A minibinder on the strands of a bacterial lipoprotein

A methionine lay exposed on the target's strands, a flexible, greasy side chain with tyrosines for company. The target was a lipase/lipooxygenase-like calcium-binding lipoprotein from Prolixibacteraceae, or possibly one domain of it, and the binder was a helical protein of 67 residues. The structures and binding effects that follow, however plausible, were computed and never measured.

The target sequence: MKYLFSFLLLALVLFSCSNDDEYTNEQTLKIVVEYSGDLDMFEGMIVLSADRGADITGSDNLVLTDGDQNVYSTGYIPIDNDTQEFYTEGAEAFTAAFYVDVLDGLSESEPASLSADVSFFIDNKLISITSFEVFNGSDNTNYFYYKLDALLGKAYVFNTYIAGWNEL

The starting binder: MSREELRKKIKKMSKKERTEEKPRLLTEVVVALQSASDLDEEEFKILMEAIKEFKMYVEVLKEVNNE

That methionine was the target's Met45. The binder's second helix ran from there across Val47 and Val71 toward Tyr145, Phe158 and Trp165, while its third helix lay along Phe158, Tyr143 and Tyr99. A script chose the mutations, and each candidate was compared with the running best. Every mutated residue belonged to the binder, and the residues it touched belonged to the target.

We began with Leu26 to Gln, in the second helix, where leucine rested on Met45, Val47 and Ala97. Predicted affinity for the target improved, and this became the running best. Glutamine kept those contacts and also reached Tyr145, with a hydrogen bond. Its length probably let it cover the nonpolar patch while its amide found a partner.

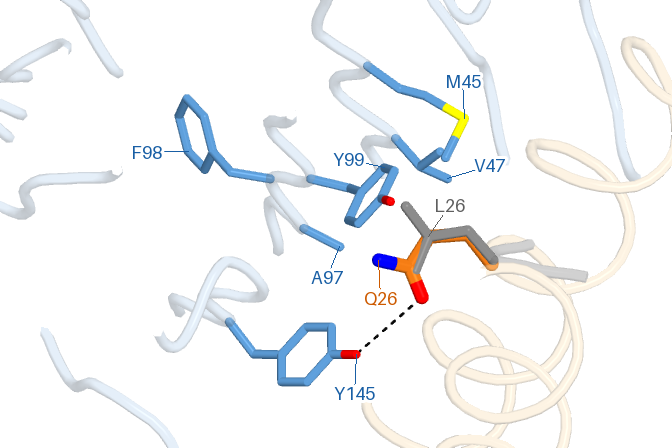
Leu26 to Gln near Met45, Val47, Ala97 and Tyr145, with the old side chain gray, the new one orange and target residues blue. In every panel, a dashed line is a polar contact in that particular model; a bond that most other predictions lack is treated as absent in the text.

Next came Gln26 to Val, at that same spot, and Val31 to Thr, where valine lay against Asp66 and Gln69. With this pair, the computed affinity fell. The binder settled differently, with Val26 against Met45, Tyr76 and Tyr99, and Thr31 without a steady partner. Valine may have been too short for position 26, though the mutations were not separated.

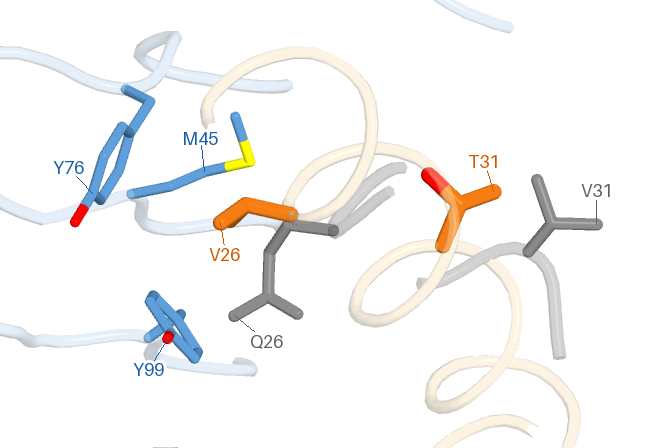
Gln26 to Val and Val31 to Thr, with the old binder laid onto the new pose, near Met45, Tyr76 and Tyr99.

Lys22 to Arg changed a residue lying on Met45 and Tyr76, and Met48 to Leu changed one in the third helix lying on Phe158 and Thr160. Our model estimated that they greatly diminished binding. It could not place the binder with confidence, so there were no contacts to explain the loss.

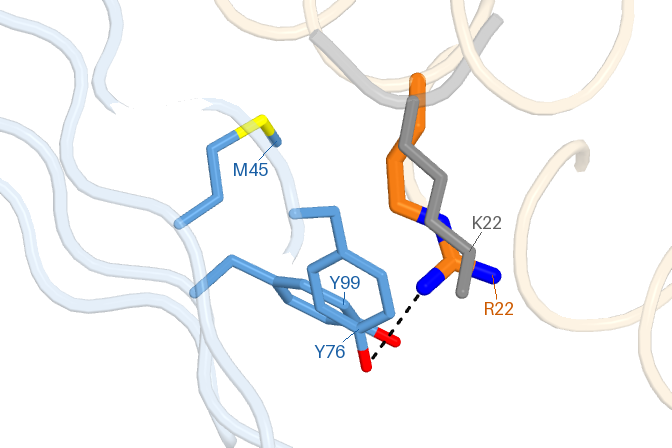
Lys22 to Arg beside Met45, Tyr76 and Tyr99.

Pro23 to Tyr replaced a compact residue that touched Met45. This variant showed much poorer predicted binding. Tyrosine reached Met45, Val47, Thr65 and Ser73 and hydrogen-bonded to Thr65, but the binder's Lys22 slid from Met45 to Tyr99, and Gln26 lost Tyr145. The ring apparently made its contacts at its neighbours' expense.

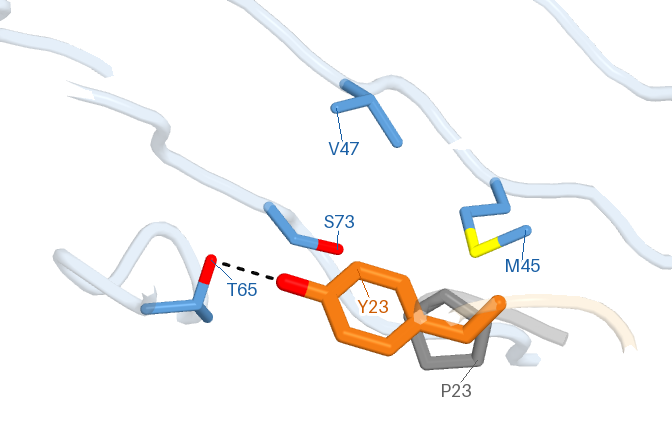
Pro23 to Tyr among Met45, Val47, Thr65 and Ser73.

Phe54 to Val altered the third helix, where the ring sat against Met45, Tyr99 and Tyr143. Assessed against the target, it gave a loss in predicted affinity. The pose changed, and valine only grazed Tyr143. A small branched side chain presumably could not span the space between the tyrosines.

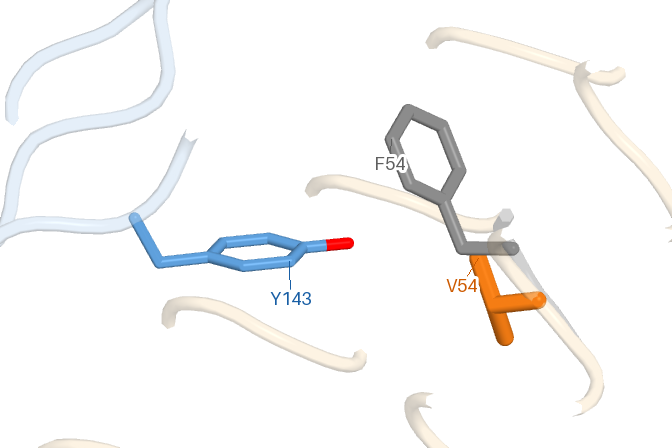
Phe54 to Val near Tyr143, with the old binder laid onto the new pose.

We then logged Leu33 to Ile, Ala36 to Phe and Ser37 to Val. Leu33 nestled among Thr95, Tyr145, Phe158 and Trp165, Ala36 had no regular partner, and Ser37 brushed Lys147 and Trp165. Predicted affinity worsened sharply. Isoleucine kept only Tyr145 and Trp165, the other newcomers made no lasting contact, and the binder's Lys22 and Thr27 lost Met45 and Thr65 respectively. Isoleucine's earlier branching may have fitted the aromatic cluster poorly.

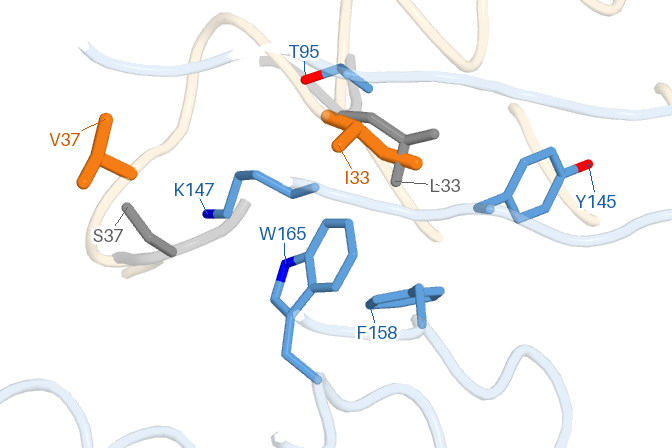
Leu33 to Ile and Ser37 to Val near Thr95, Tyr145, Lys147, Phe158 and Trp165.

Thr27 to Val came with Ser37 to Glu. The threonine hydrogen-bonded to Thr65 and touched Val71, while the serine skimmed Lys147 and Trp165. With these mutations, the modelled affinity fell. Valine still met Thr65 and Val71, without the hydrogen bond, and the binder's Gln34 lost its packing against Ser49. Glu37 sat close to the target's Asp149, making repulsion between like charges a plausible cause.

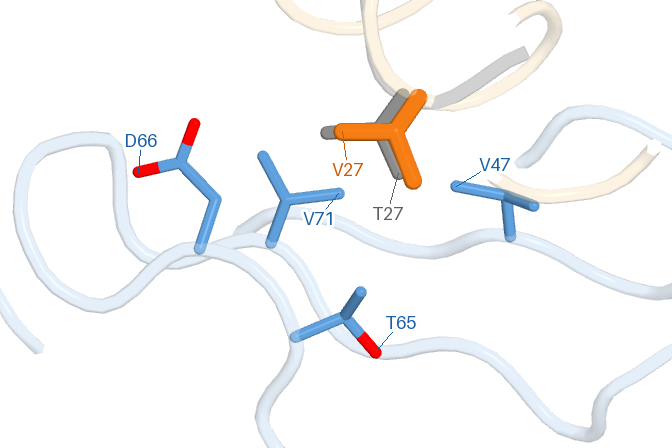
Thr27 to Val beside Val47, Thr65, Asp66 and Val71.

Another candidate combined Pro23 to Glu, Thr27 to Val and Val31 to Ile, at positions facing Met45, then Thr65 and Val71, then Asp66 and Gln69. Our model estimated that they boosted binding, and all three entered the running best. Glu23 lay on Met45 and hydrogen-bonded to Ser73, Val27 kept its packing, Ile31 met Gln69, and the binder's Lys22 added Tyr99. No single mutation could take the credit, but the Thr65 hydrogen bond seemed dispensable, strengthening the earlier suspicion of Glu37.

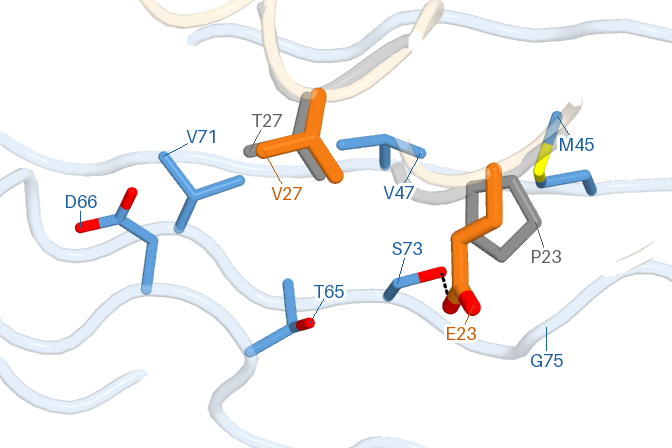
Thr27 to Val and Pro23 to Glu near Met45, Thr65, Val71 and Ser73.

Val27 to Arg, Ser37 to Tyr and Lys62 to Arg followed. Val27 leaned on Thr65 and Val71, Ser37 just reached Lys147, and Lys62, in the third helix, formed a salt bridge with Asp101. This variant showed far poorer predicted binding, and no reliable placement emerged. A long, charged arginine might have crowded position 27, but that remained a guess.

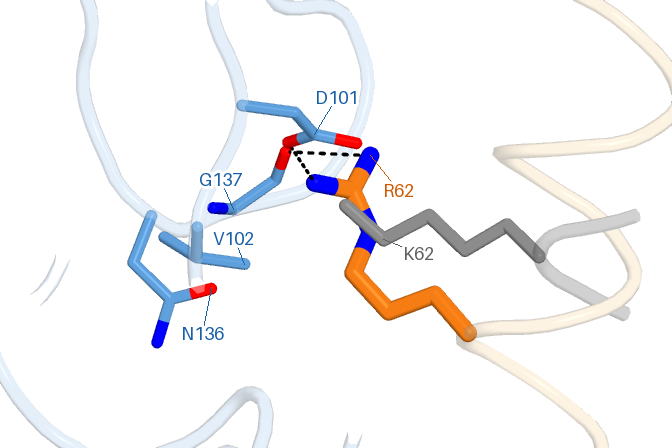
Lys62 to Arg near Asp101, Val102, Asn136 and Gly137.

Lys22 to Phe was paired with Gln26 to Asn. The lysine stretched over Met45, Tyr76 and Tyr99, and the glutamine over Met45, Val47, Ala97 and Tyr145. The result was a large loss in computed affinity. Phenylalanine kept the lysine's partners, but asparagine lost Ala97 and Tyr145, and the binder's Thr19 and Phe44 left Tyr76 and Phe158 respectively. As with valine, short reach at position 26 was a likely contributor.

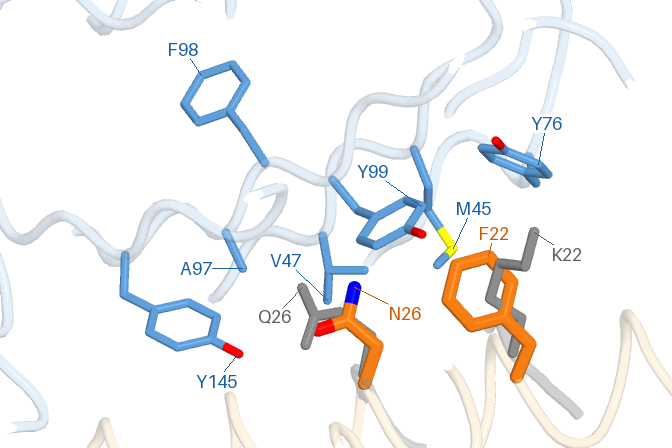
Gln26 to Asn and Lys22 to Phe near Met45, Val47, Tyr76, Ala97, Tyr99 and Tyr145.

Next we logged Lys15 to Pro, Lys22 to Glu and Ile51 to Leu. Lys15 grazed Asp104, Lys22 covered Met45, Tyr76 and Tyr99, and Ile51, in the third helix, met Tyr145, Phe158 and Thr160. Predicted affinity worsened greatly. Pro15 had no steady contact, Glu22 kept only Tyr99, and Leu51 lost Phe158, while other packing loosened along the second helix. Removing positive charge probably also suited this acidic target badly.

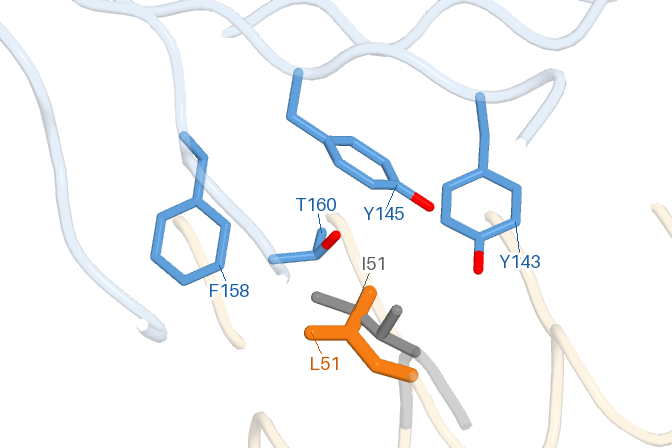
Ile51 to Leu among Tyr143, Tyr145, Phe158 and Thr160.

Glu23 to Trp replaced the residue that lay on Met45 and hydrogen-bonded to Ser73. With this mutation, the expected affinity fell steeply. Tryptophan preserved both interactions and added Gly75, yet farther along the helix Leu33 lost the target's Phe158. The local contacts did not explain the drop, but as with tyrosine here, a bulky ring may have disturbed the helix's seating.

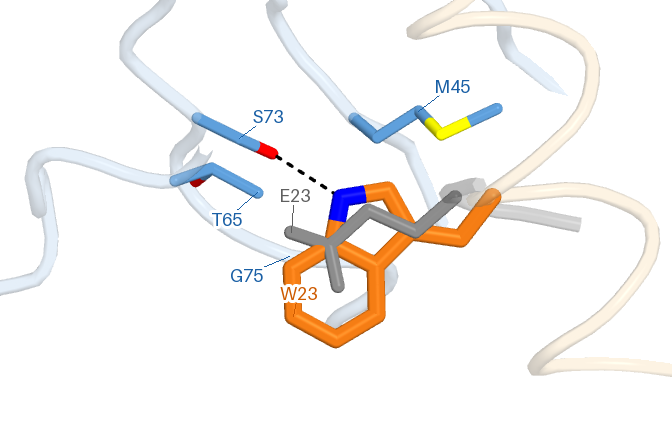
Glu23 to Trp beside Met45, Thr65, Ser73 and Gly75.

Then came Lys22 to His, Glu23 to Gln and Phe54 to Met. All three old residues touched Met45, with Lys22 also on Tyr76 and Tyr99, Glu23 on Ser73, and Phe54 on Tyr99 and Tyr143. Our model estimated that the set diminished binding. Gln23 kept the Ser73 hydrogen bond and added one to the backbone of Gly75, but His22 lost Tyr76 and Met54 held only Tyr143. The lost packing probably outweighed the new bond.

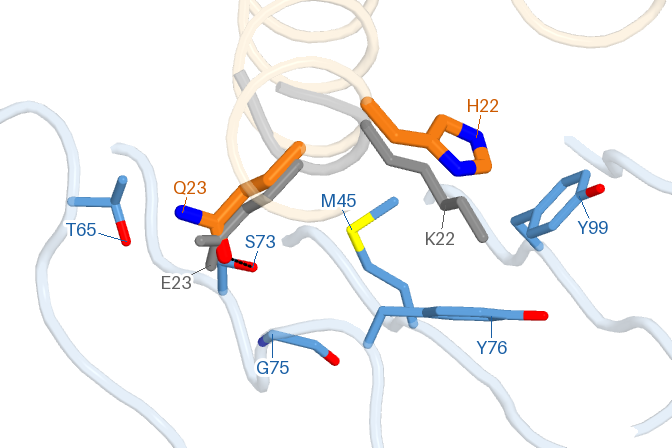
Glu23 to Gln and Lys22 to His near Met45, Ser73, Gly75, Tyr76 and Tyr99.

Gln26 to Leu restored the starting residue where glutamine hydrogen-bonded to Tyr145, and Ser35 to Thr changed a residue with no regular partner. This variant showed better predicted binding and became the running best. Leucine touched Met45, Val47, Ala97 and now Tyr145, Thr35 grazed Gln69, and the binder's Ile31 gained Val71, although Gln34 lost its bond to the backbone of Gln69. Either mutation could have been responsible. Since leucine and glutamine each featured in a gain, reach seemed to matter more at position 26 than hydrogen bonding.

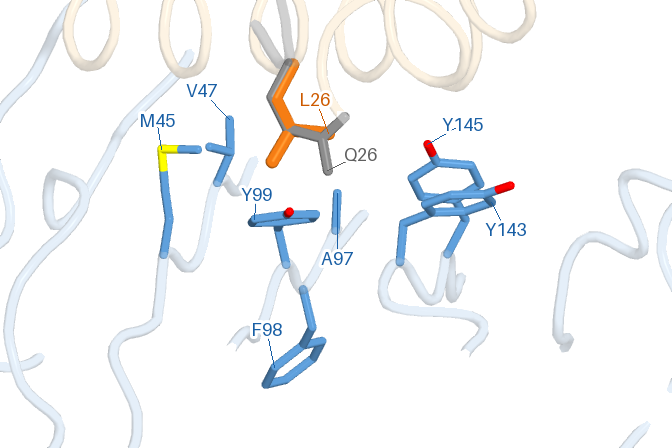
Gln26 to Leu near Met45, Val47, Ala97 and Tyr145.

Ser37 to Ala, Phe44 to Tyr and Phe54 to His came together. Ser37 by now had no steady contact, while in the third helix Phe44 touched Ala163 and Phe54 lay on Tyr99 and Tyr143. The calculation gave a large loss in affinity. Ala37 brushed Lys147 and Trp165, and Tyr44 added Phe158, but His54 lost Tyr143 and the binder's Lys22 left Met45 and Tyr99. The smaller, more polar ring at position 54 was a reasonable suspect.

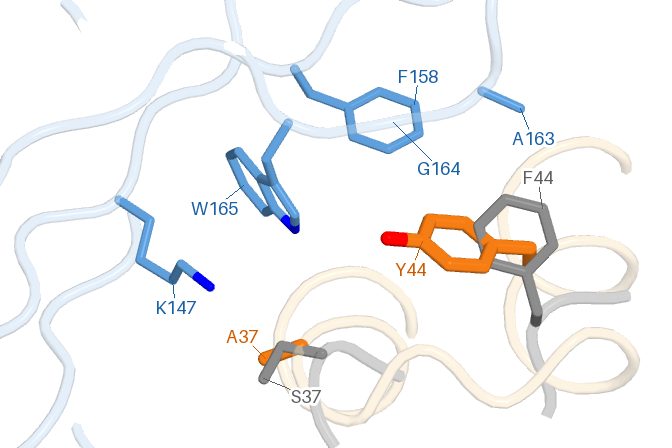
Phe44 to Tyr and Ser37 to Ala near Lys147, Phe158, Ala163 and Trp165.

We also logged Leu33 to Phe, Lys62 to Leu and Asn65 to Phe. Leu33 occupied the aromatic cluster, Lys62 bonded to Asp101 and the backbone of Gly137, and Asn65 hydrogen-bonded to Asp104. Predicted affinity worsened. Phe33 kept the leucine's partners, but Leu62 and Phe65 made no lasting contact. Losing those polar links probably hurt, even though the binder's Lys15 picked up a salt bridge with Asp104.

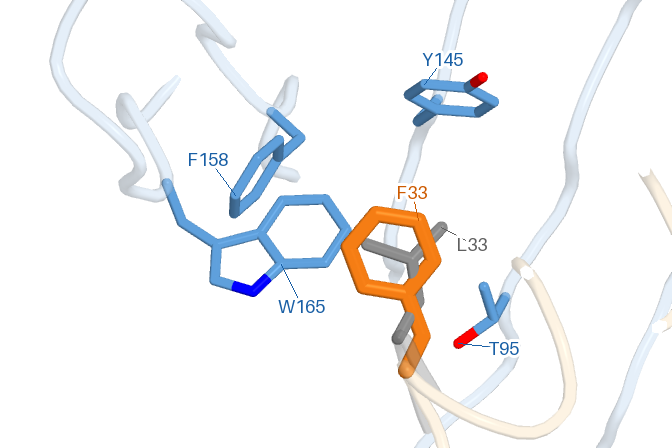
Leu33 to Phe among Thr95, Tyr145, Phe158 and Trp165.

Asp38 to Leu changed a second-helix residue without a steady partner, and Val58 to Ile changed a third-helix residue resting on Tyr99. With these, the computed affinity stayed about where it was, and the running best stood. Leu38 reached Phe158 and Trp165, and Ile58 added Tyr143, but the binder's Asn65 lost its bond to Asp104. The gains and the loss may have cancelled.

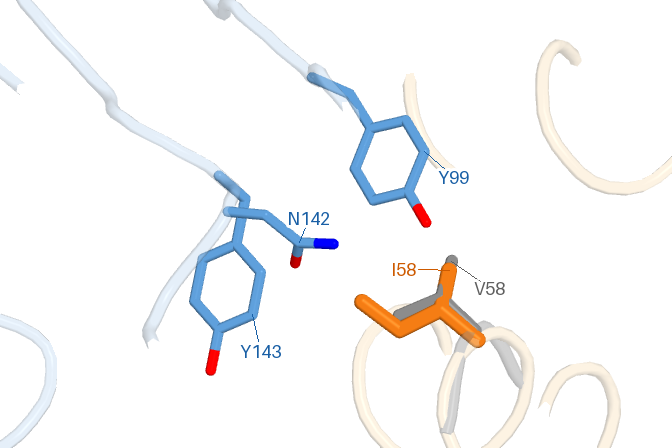
Val58 to Ile beside Tyr99, Asn142 and Tyr143.

Thr19 to Val, Gln34 to Glu and Phe54 to Leu made another candidate. Thr19 touched Tyr76, Gln34 rested on Ser49 and hydrogen-bonded to Thr95, and Phe54 spanned Tyr99 and Tyr143. Our model estimated that these mutations diminished binding. Val19 kept Tyr76, Glu34 bonded to Ser49 instead, and Leu54 lost Tyr99, while the binder's Leu26 slipped off Tyr145. Like every replacement tried at position 54, leucine failed to span both tyrosines, which likely contributed.

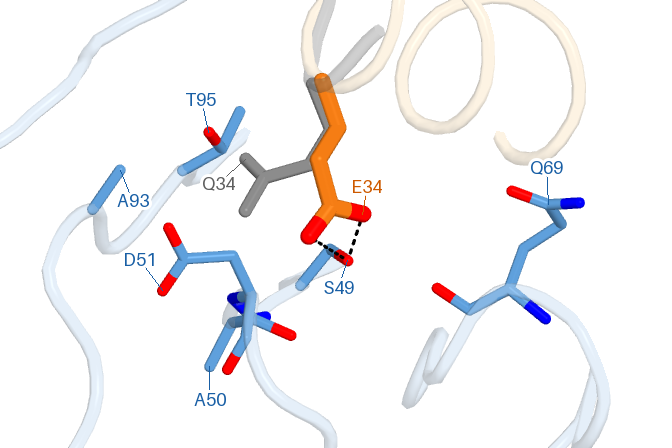
Gln34 to Glu near Ser49, Asp51, Gln69 and Thr95.

The best design overall carried Pro23 to Glu, Thr27 to Val, Val31 to Ile and Ser35 to Thr, with leucine back at position 26. It was predicted to bind far better than the start, with a confidently modelled interface.

Its sequence: MSREELRKKIKKMSKKERTEEKERLLVEVVIALQTASDLDEEEFKILMEAIKEFKMYVEVLKEVNNE

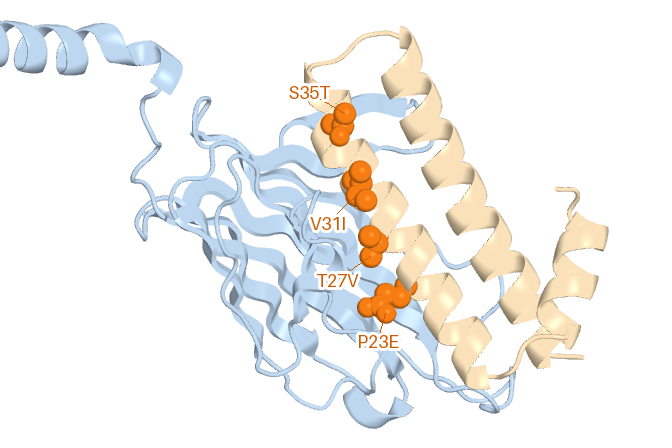
The final complex, with the target pale blue, the binder pale orange and side chains that differ from the start as orange spheres.

So what did this target want? The predictions favored two helices covering its nonpolar, tyrosine-rich strands. On the second helix, that meant lysine at 22 across Met45, Tyr76 and Tyr99, a slender polar residue such as glutamate at 23 for Ser73, and leucine or glutamine at 26, long enough to reach Ala97 and Tyr145. Branched nonpolar residues at 27 and 31 covered Val71, and leucine at 33 fitted among Tyr145, Phe158 and Trp165. On the third helix, they favored isoleucine at 51, phenylalanine at 54 between Tyr99 and Tyr143, and polar partners at 62 and 65 for Asp101 and Asp104.

The clearest things to avoid, each tested alone, were large rings at binder position 23 and valine at 54. Combined mutations also cautioned against short side chains at 26, replacing Lys22, and negative charge at 37 near the target's Asp149. Throughout, the predictions favored side chains that fitted their own spot while leaving their neighbours' contacts in place.